# A nanobody against a Mycoplasmatota nucleotidyltransferase family protein

An arginine stands on a strand of our target, offering a binder two kinds of chemistry: a charged tip and a long, largely nonpolar stem. Just before it come an aspartate and a leucine. The target is a nucleotidyltransferase family protein from Mycoplasmatota, possibly one domain of it, and the binder is a nanobody of 120 residues.

Here is the target: MNNVMINTIEKVGKALNESKIRWAIGGSVLLQAAGFAVEPNDLDIIFETRDAEEALEVFEAIGAKHASDPSYHYQSYSFTEMMVGSVEVDLMAGLKIIKDRTPYQYPFDETTPIDLRVIGDVTVPFMSLDDWLVLYFLMPGKVWKAKLIADQFKKTGATHPGRIDQLIHLMGIDLEKAEAIRELLK

And here is the starting nanobody: DVQLVESGGGLVQPGGSLRLSCAASGDNLSHAIMGWYRQAPGKQRELVATIDAFGITNYADSVKGRFTISRDNAKNTVYLQMNSLRPEDTAVYYCNAITSPRSFKFYDYWGQGTLVTVSS

Structure prediction before any mutation:
């Protein structure tokens, strides 16, 4: 993880930890933190839907600026691109993914599994690789990232055993897609 | 609730070794940040080493190369291997866990400490 990203996570994490909003880092930064050979383009942060406005206020208070380029690939309840210095930060509240014309709502709440790491002087909550295996499977063009996680789990076991099946149920993923997800783990 | 119990402290000669253990109960701590801190008489508690949920370790400069933190998630236990001990390592050593059971608040848990004495 390069110093620019570390410094950005430190700045954002200090501000978010001082707030009372639930947050976690996902996406390619999670993959890189877990040892995968990926180079993140941006910083993905997940929030509860009810916290979308407060999250924007926190980012604006630390000098973040709205990016001009809209990204609507995932149709979340709130998907706002912010610049913190030179790093694009994607603020995602109420993440929703369309696959095969079906909307799948990701439930981010107090039951969501979190893995903690210290980055600089800041304690940072990370989303689980288990959840991102399912999310990447649903995202257009991202199944290869789901496979990266699955291949590691064949060697190490799941980070949160049972979570993938729980999330399949919570998101209402149909039997065909559920079997495809499980096939990645065989 | 989380409880942390340290063991393995004692009296050791300079240059000797000790292995501290911290057994956790009340929750699975494999996803938490675990750490060792120490406090010498009349001094502030200081960080010795941490290990995060991803297995990434961090060490105080004063112990780098001599101390090794590790964890055994199956036993819900964290270890501190202390080699090449010096009199200045004499302190009470405390196990620490940082958890976030509801993902928006961090909780610190501390053990009661184990005394390490390195006699000159």
């Amino acid at each position: 993880m390069n110093n620019v990203m570390i410094n950005t996570i430190e700045k954002v994490g200090k501000a978010l930890n001082e707030s009372k909003i639930r947050w976690a880092i996902g996406g390619s930064v999670l993959l890189q933190a877990a040892g995968f050979a990926v180079e993140p383009n941006d910083l993905d942060i997940i929030f509860e839907t009810r916290d979308a406005e407060e999250a924007l206020e926190v980012f604006e208070a630390i000098g973040a600026k709205h990016a001009s380029d809209p990204s609507y690939h995932y149709q979340s309840y709130s998907f706002t691109e912010m610049m913190v210095g030179s790093v694009e930060v994607d603020l995602m509240a109420g993440l929703k993914i369309i696959k095969d014309r079906t909307p799948y709502q990701y439930p981010f709440d107090e039951t969501t599994p979190i893995d903690l790491r210290v980055i600089g002087d800041v304690t940072v909550p990370f989303m689980s690789l288990d959840d991102w295996l399912v999310l990447y499977f649903l995202m257009p063009g991202k199944v290869w990232k789901a496979k990266l996680i699955a291949d590691q789990f064949k060697k190490t076991g799941a980070t949160h055993p049972g979570r993938i099946d729980q999330l399949i149920h919570l998101m209402g993923i149909d039997l065909e897609k559920a079997e495809a997800i499980r096939e990645l783990l065989k | 609730d989380v409880q942390l119990v340290e063991s393995g402290g004692g009296l050791v000669q300079p240059g000797g070794s000790l292995r501290l253990s911290c057994a956790a109960s009340g929750d699975n701590l494999s996803h938490a940040i675990m750490g060792w801190y120490r406090q010498a008489p009349g001094k502030q508690r200081e960080l010795v080493a941490t290990i995060d949920a991803f297995g990434i370790t961090n060490y105080a400069d004063s112990v780098k190369g001599r101390f090794t933190i590790s964890r055994d998630n199956a036993k819900n236990t964290v270890y501190l291997q202390m080699n090449s001990l010096r009199p200045e390592d004499t302190a009470v050593y405390y196990c620490n866990a940082i958890t976030s059971p509801r993902s928006f608040k961090f909780y610190d848990y501390w053990g009661q400490g184990t005394l390490v004495t390195v006699s000159s």

We number sequentially along each chain, without an antibody numbering scheme. Every structure and binding effect you will meet comes from computation, and none from measurement.

Our arginine is the target's Arg117, following Asp115 and Leu116. At the start, the binder's Asp52 in CDR2 forms a salt bridge with it, while Phe54 reaches past it to the target's Ala33 and Ala34. In CDR1, His31 hydrogen-bonds to the strand and Ile33 lies across it. CDR3 covers the target's Leu116 and extends to a loop carrying Arg22. Each trial alters the running best and is compared with it.

## The strand and its flanks

Our first trial is D52Y/F106Y, and it is expected to hurt binding badly. The binder's Asp52 pairs with the target's Arg117, and Phe106 in CDR3 rests against Asn17, Leu116 and Thr123. The variant cannot be placed reliably. Trading a charge for a bulky ring could be responsible, as could adding a hydroxyl beside a leucine, and we cannot separate the two.

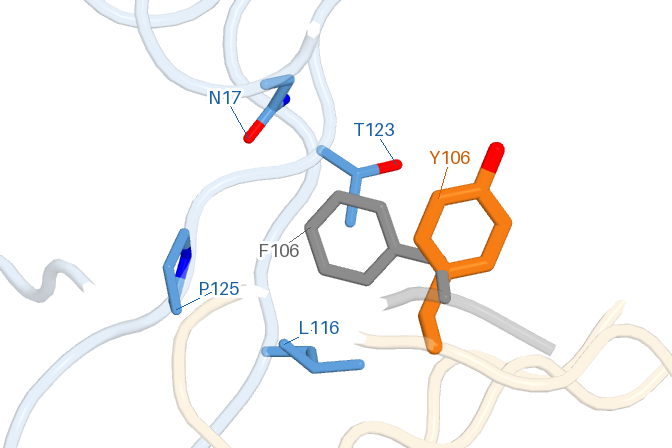
F106Y, laid onto the earlier pose near the target's Asn17, Leu116, Thr123 and Pro125, with the old side chain gray, the new one orange and target residues blue. Here and below, any dashes link polar atoms that lie close in one sampled model; the discussion ignores those that don't recur across predictions.

Next is I33L, for which the expectation is a large loss. The binder's Ile33 touches the target's Leu116, Arg117 and Val118, and with leucine no dependable pose emerges. Only the branch point of the side chain moves, so shape may matter in this setting, though the contacts offer no explanation.

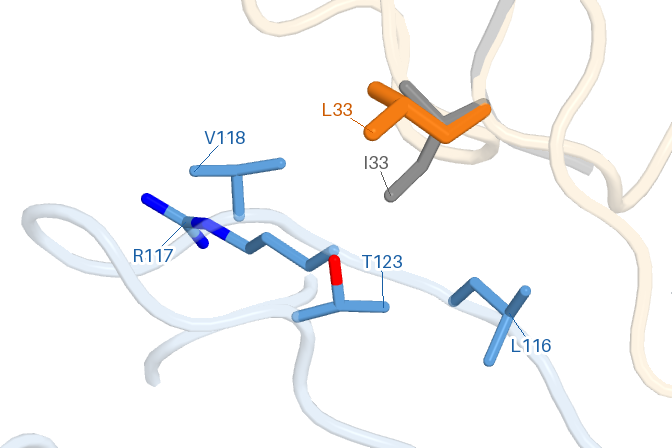
I33L on the earlier pose, beside the target's Leu116, Arg117, Val118 and Thr123.

D52N/S103E is expected to hurt severely. Asparagine removes the charge facing the target's Arg117. Glutamate replaces a CDR3 serine that hydrogen-bonds to the target's Arg22 and touches Ile114. You might imagine a new salt bridge to Arg22, but the target's acidic Glu110 is also nearby. The binding mode is left uncertain, and so is the blame.

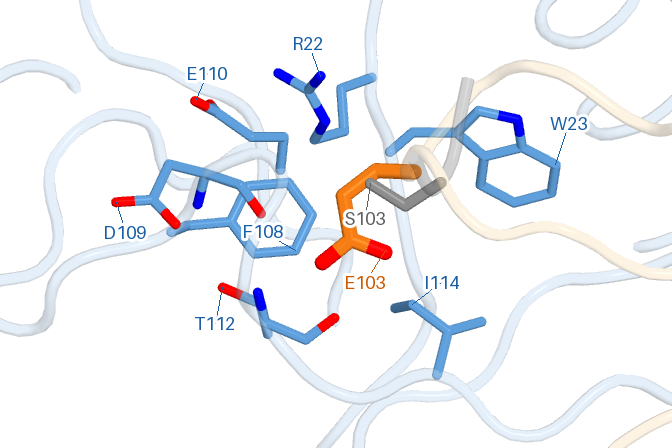
S103E on the earlier pose, among target residues including Arg22, Glu110 and Ile114.

Now take I56F, which is expected to help. The binder's Ile56, in CDR2, only grazes the target's Arg117, whereas phenylalanine settles against it. Aromatic faces suit both the stem and the flat, charged tip of arginine, which plausibly explains the gain. Phe56 enters the running best.

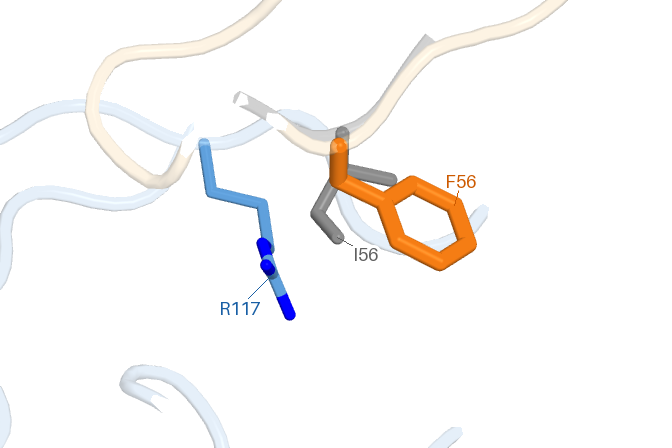
I56F beside the target's Arg117.

With S100A, we also expect binding to be helped. This CDR3 position touches the target's Leu116 both before and after, so the contacts alone don't account for it. A reasonable inference is that a plain methyl group suits a leucine neighbor better than a hydroxyl does. We keep Ala100.

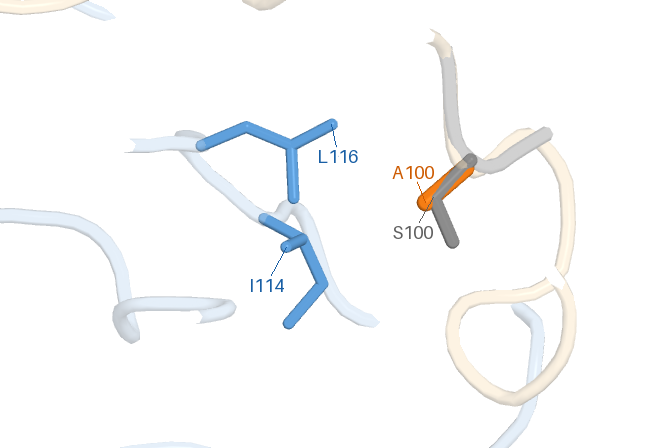
S100A near the target's Ile114 and Leu116.

## CDR2 and the loops beside it

The trial D52S/F54V is expected to do substantial harm. Serine gives up the salt bridge to the target's Arg117. Valine replaces a ring that spans the target's Leu30, Ala33, Ala34, Asp115, Arg117 and Phe126. No trustworthy pose remains, perhaps because CDR2 surrenders both holds at once.

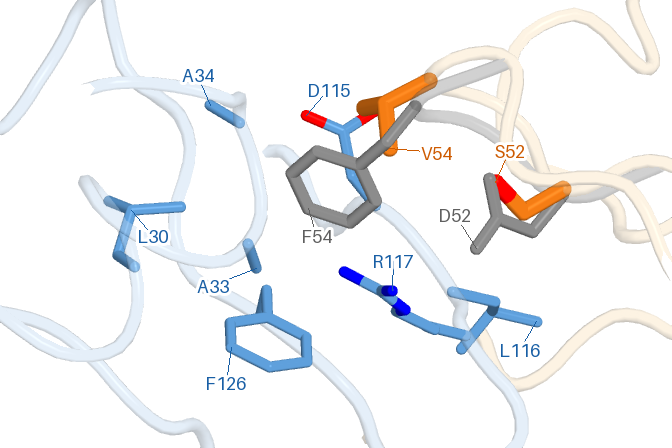
F54V and D52S on the earlier pose, with target residues including Ala34, Asp115, Arg117 and Phe126.

What about F54V/F106L? This pair is expected to hurt, and the nanobody is modelled in a different place. Its Val54 now meets the target's Val143 and Lys147. Leu106 lands on the target's Ser71, His73 and Pro140, where Phe106 had been on Asn17, Leu116, Thr123 and Pro125. Removing both rings may leave too little to hold the original site.

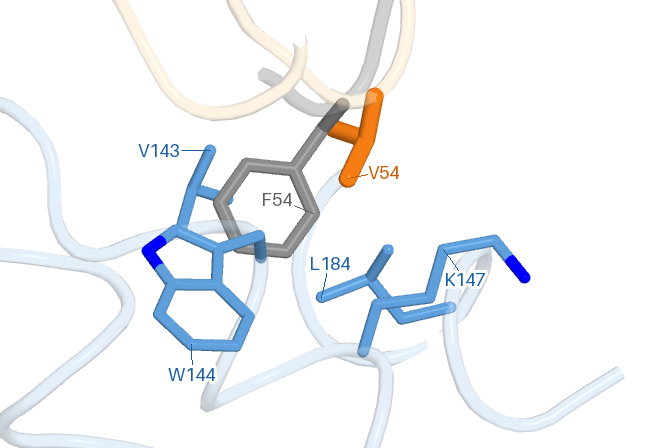
F54V, with the old binder laid onto the new pose, near the target's Val143, Trp144, Lys147 and Leu184.

Then comes I33L/D52S, a combination expected to help. The pose shifts. The binder's Leu33 keeps the target's Leu116 and Arg117 but lets go of Val118, and Ser52 hydrogen-bonds to Asp115 in place of the old salt bridge. The backbone of the binder's Ala53 also bonds to Asp115, and Phe54 picks up Pro113 and Ile114. Meanwhile the binder's His31 loses its hydrogen bonds to the strand and its contact with Thr159.

Notice that each substitution has appeared in a losing trial. Serine can donate a hydrogen bond to Asp115 where aspartate would be repelled, and the shifted pose may accommodate leucine better. But Phe56 and Ala100 have also arrived since I33L was tried alone, so neither substitution can claim the credit. Both are carried forward.

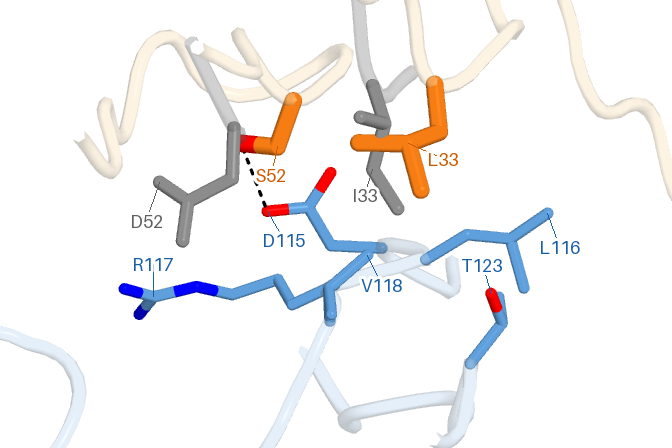
I33L and D52S along the target's Asp115, Leu116, Arg117 and Val118, with Thr123 nearby.

## From Thr123 and Arg22 back to Asp115

I98Y is expected to hurt considerably. The binder's position 98 touches the target's Thr123 with either side chain, but the rest of CDR3 rearranges. Phe106 loses Thr123, Ser103 loses Arg22, and Phe104 leaves the target's Lys20 and gains Ile21, Trp23 and Pro125. The larger ring probably crowds its own loop, and the new contacts do not appear to compensate.

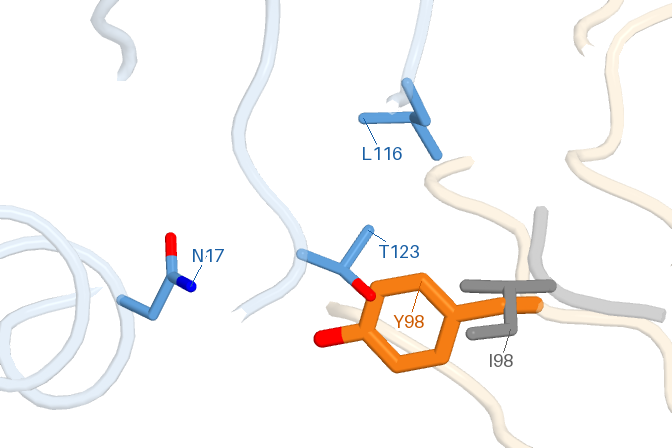
I98Y near the target's Asn17, Leu116 and Thr123.

For S52K/F104E, the expected harm is large. The binder's Ser52 bonds to the target's Asp115, and Phe104 leans on Lys20 and Arg22. On paper each new charge has an opposite partner, yet the complex has no convincing arrangement. Lysine may be too long, or too near Arg117, and glutamate sacrifices an aromatic surface. Either could matter.

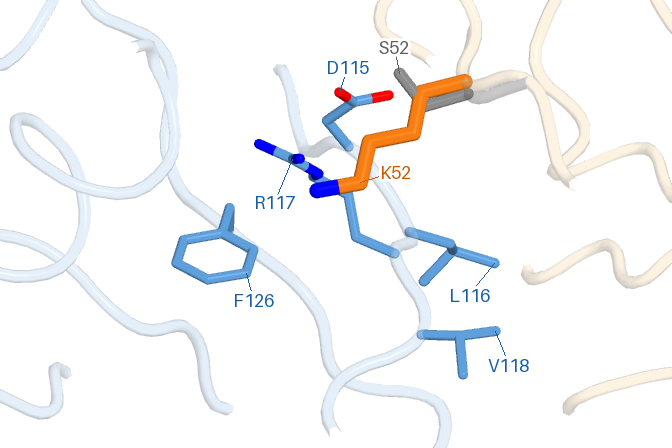
S52K on the earlier pose, with target residues including Asp115, Leu116 and Arg117.

## Side chains around Arg117 and along the strand

F56S should hurt, and by a wide margin. The binder's Phe56 lies against the target's Ala34 and Arg117, while serine makes a hydrogen bond to Arg117 instead. The binder's Ile98 gains a contact with Leu116, but Ser52 and Ala53 lose their bonds to Asp115, and Phe54 loses Pro113. This suggests that the ring helps position all of CDR2.

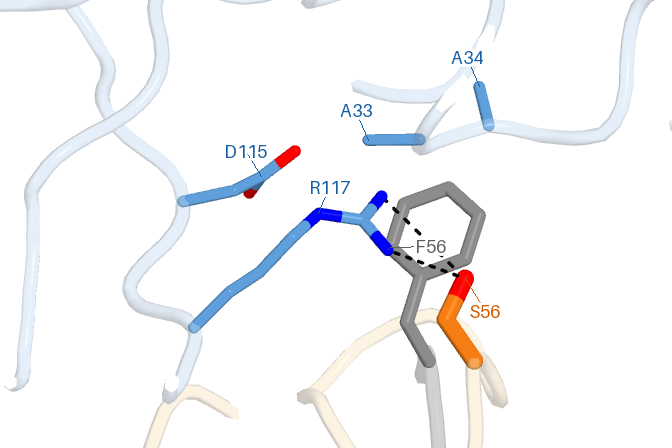
F56S beside the target's Ala33, Ala34, Asp115 and Arg117.

We turn to L33R and find it is expected to hurt greatly. The binder's Leu33 covers the target's Leu116 and Arg117, and the arginine variant has no reliable placement. A positive charge is probably unwelcome between a leucine and another arginine.

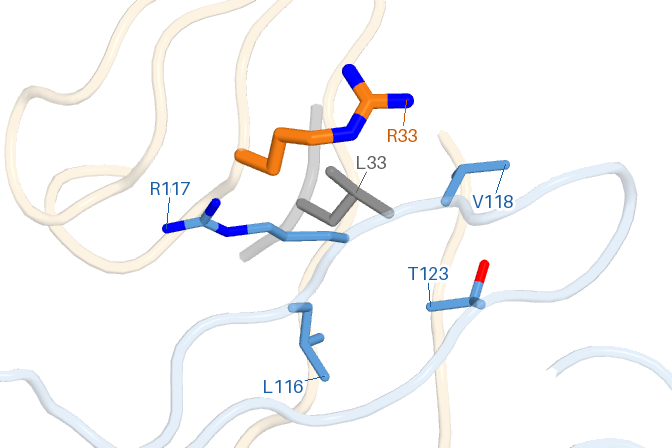
L33R near the target's Leu116, Arg117, Val118 and Thr123.

A heavy penalty is likewise expected from F56R. It swaps the ring on the target's Ala34 and Arg117 for a flexible cation, and the pose becomes doubtful. Repulsion may contribute, but since isoleucine and serine also trail phenylalanine, the common thread seems to be the aromatic face.

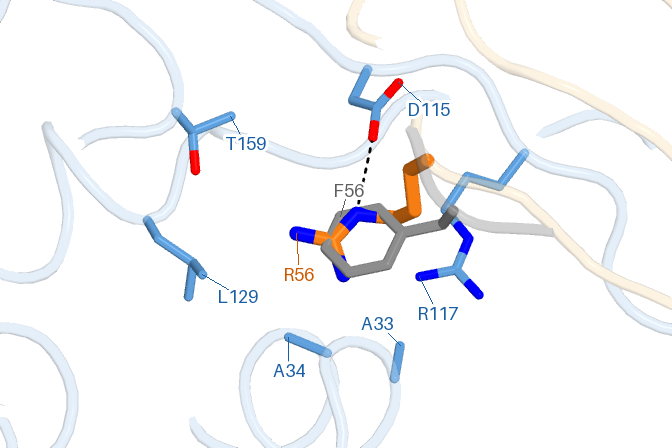
F56R with target residues including Ala34, Asp115 and Arg117.

L33G/F104L is expected to hurt a great deal. Glycine strips away the side chain covering the target's Leu116 and Arg117, and leucine replaces the ring against Lys20 and Arg22. The variant finds no credible pose. Lost surface is a likely cause, though we cannot say at which position.

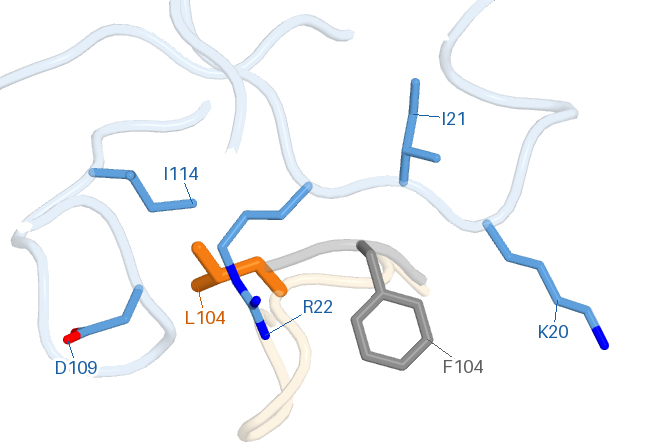
F104L on the earlier pose, with target residues including Lys20, Arg22 and Ile114.

Now F54V on its own: it is expected to help. In the running best, the binder's Phe54 touches the target's Pro113, Ile114, Asp115, Ser128, Thr159 and His160. Valine touches just Asp115 and Thr159 and preserves the backbone hydrogen bond to Asp115. Elsewhere, the binder's Ser103 loses contact with Arg22.

Why would less contact help? The contacts don't say, but position 54 has changed surroundings since the earlier valine trials, each of which also carried a second substitution. A compact side chain may simply fit this spot more easily. We keep Val54.

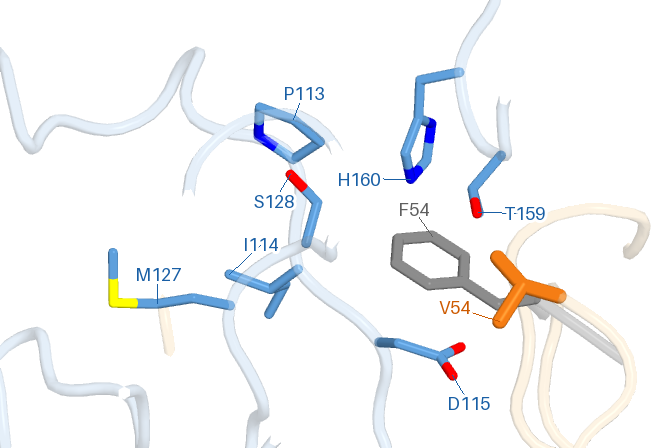
F54V among target residues including Pro113, Asp115, Thr159 and His160.

## The interface as a whole

The best design overall carries I33L/D52S/F54V/I56F/S100A. Its predicted binding is far better than that of the start, and its interface is modelled with confidence.

Here is its sequence: DVQLVESGGGLVQPGGSLRLSCAASGDNLSHALMGWYRQAPGKQRELVATISAVGFTNYADSVKGRFTISRDNAKNTVYLQMNSLRPEDTAVYYCNAITAPRSFKFYDYWGQGTLVTVSS

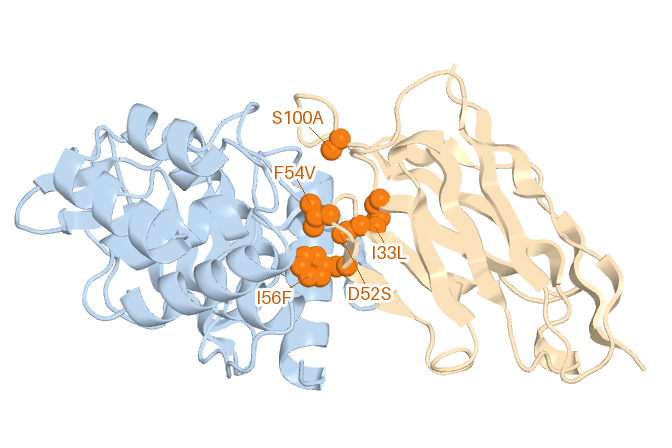
The whole final complex, with the target pale blue, the binder pale orange and side chains that differ from the start as orange spheres.

So what does this target want? The predictions favor a binder centered on the strand from Asp115 to Arg117. The target's Asp115 takes hydrogen bonds from the binder's small, polar Ser52 and from the backbone of Ala53 and Val54. Its Arg117 is best served by an aromatic ring at binder position 56, with a nonpolar side chain at 33 covering Leu116 as well. The original salt bridge is dispensable in this pose. Leucine at 33 and valine at 54 are favored only in context, with Ser52 and Phe56 present and, for valine, Leu33 too.

In CDR3, the predictions favor alanine over serine at 100, and isoleucine over tyrosine at 98, beside the target's Thr123. The binder's Phe104 contacts the target's Arg22, Phe108 and Ile114, and Phe106 contacts Asn17, Leu116 and Thr123. Both rings look worth keeping, although neither was changed alone. The binder's Arg102, never varied, adds a salt bridge to Glu110 and a backbone hydrogen bond to Arg22.

Finally, the predictions argue against arginine at binder positions 33 or 56, against trading the ring at 56 for a small polar group, and against adding a charge merely because an opposite one lies nearby.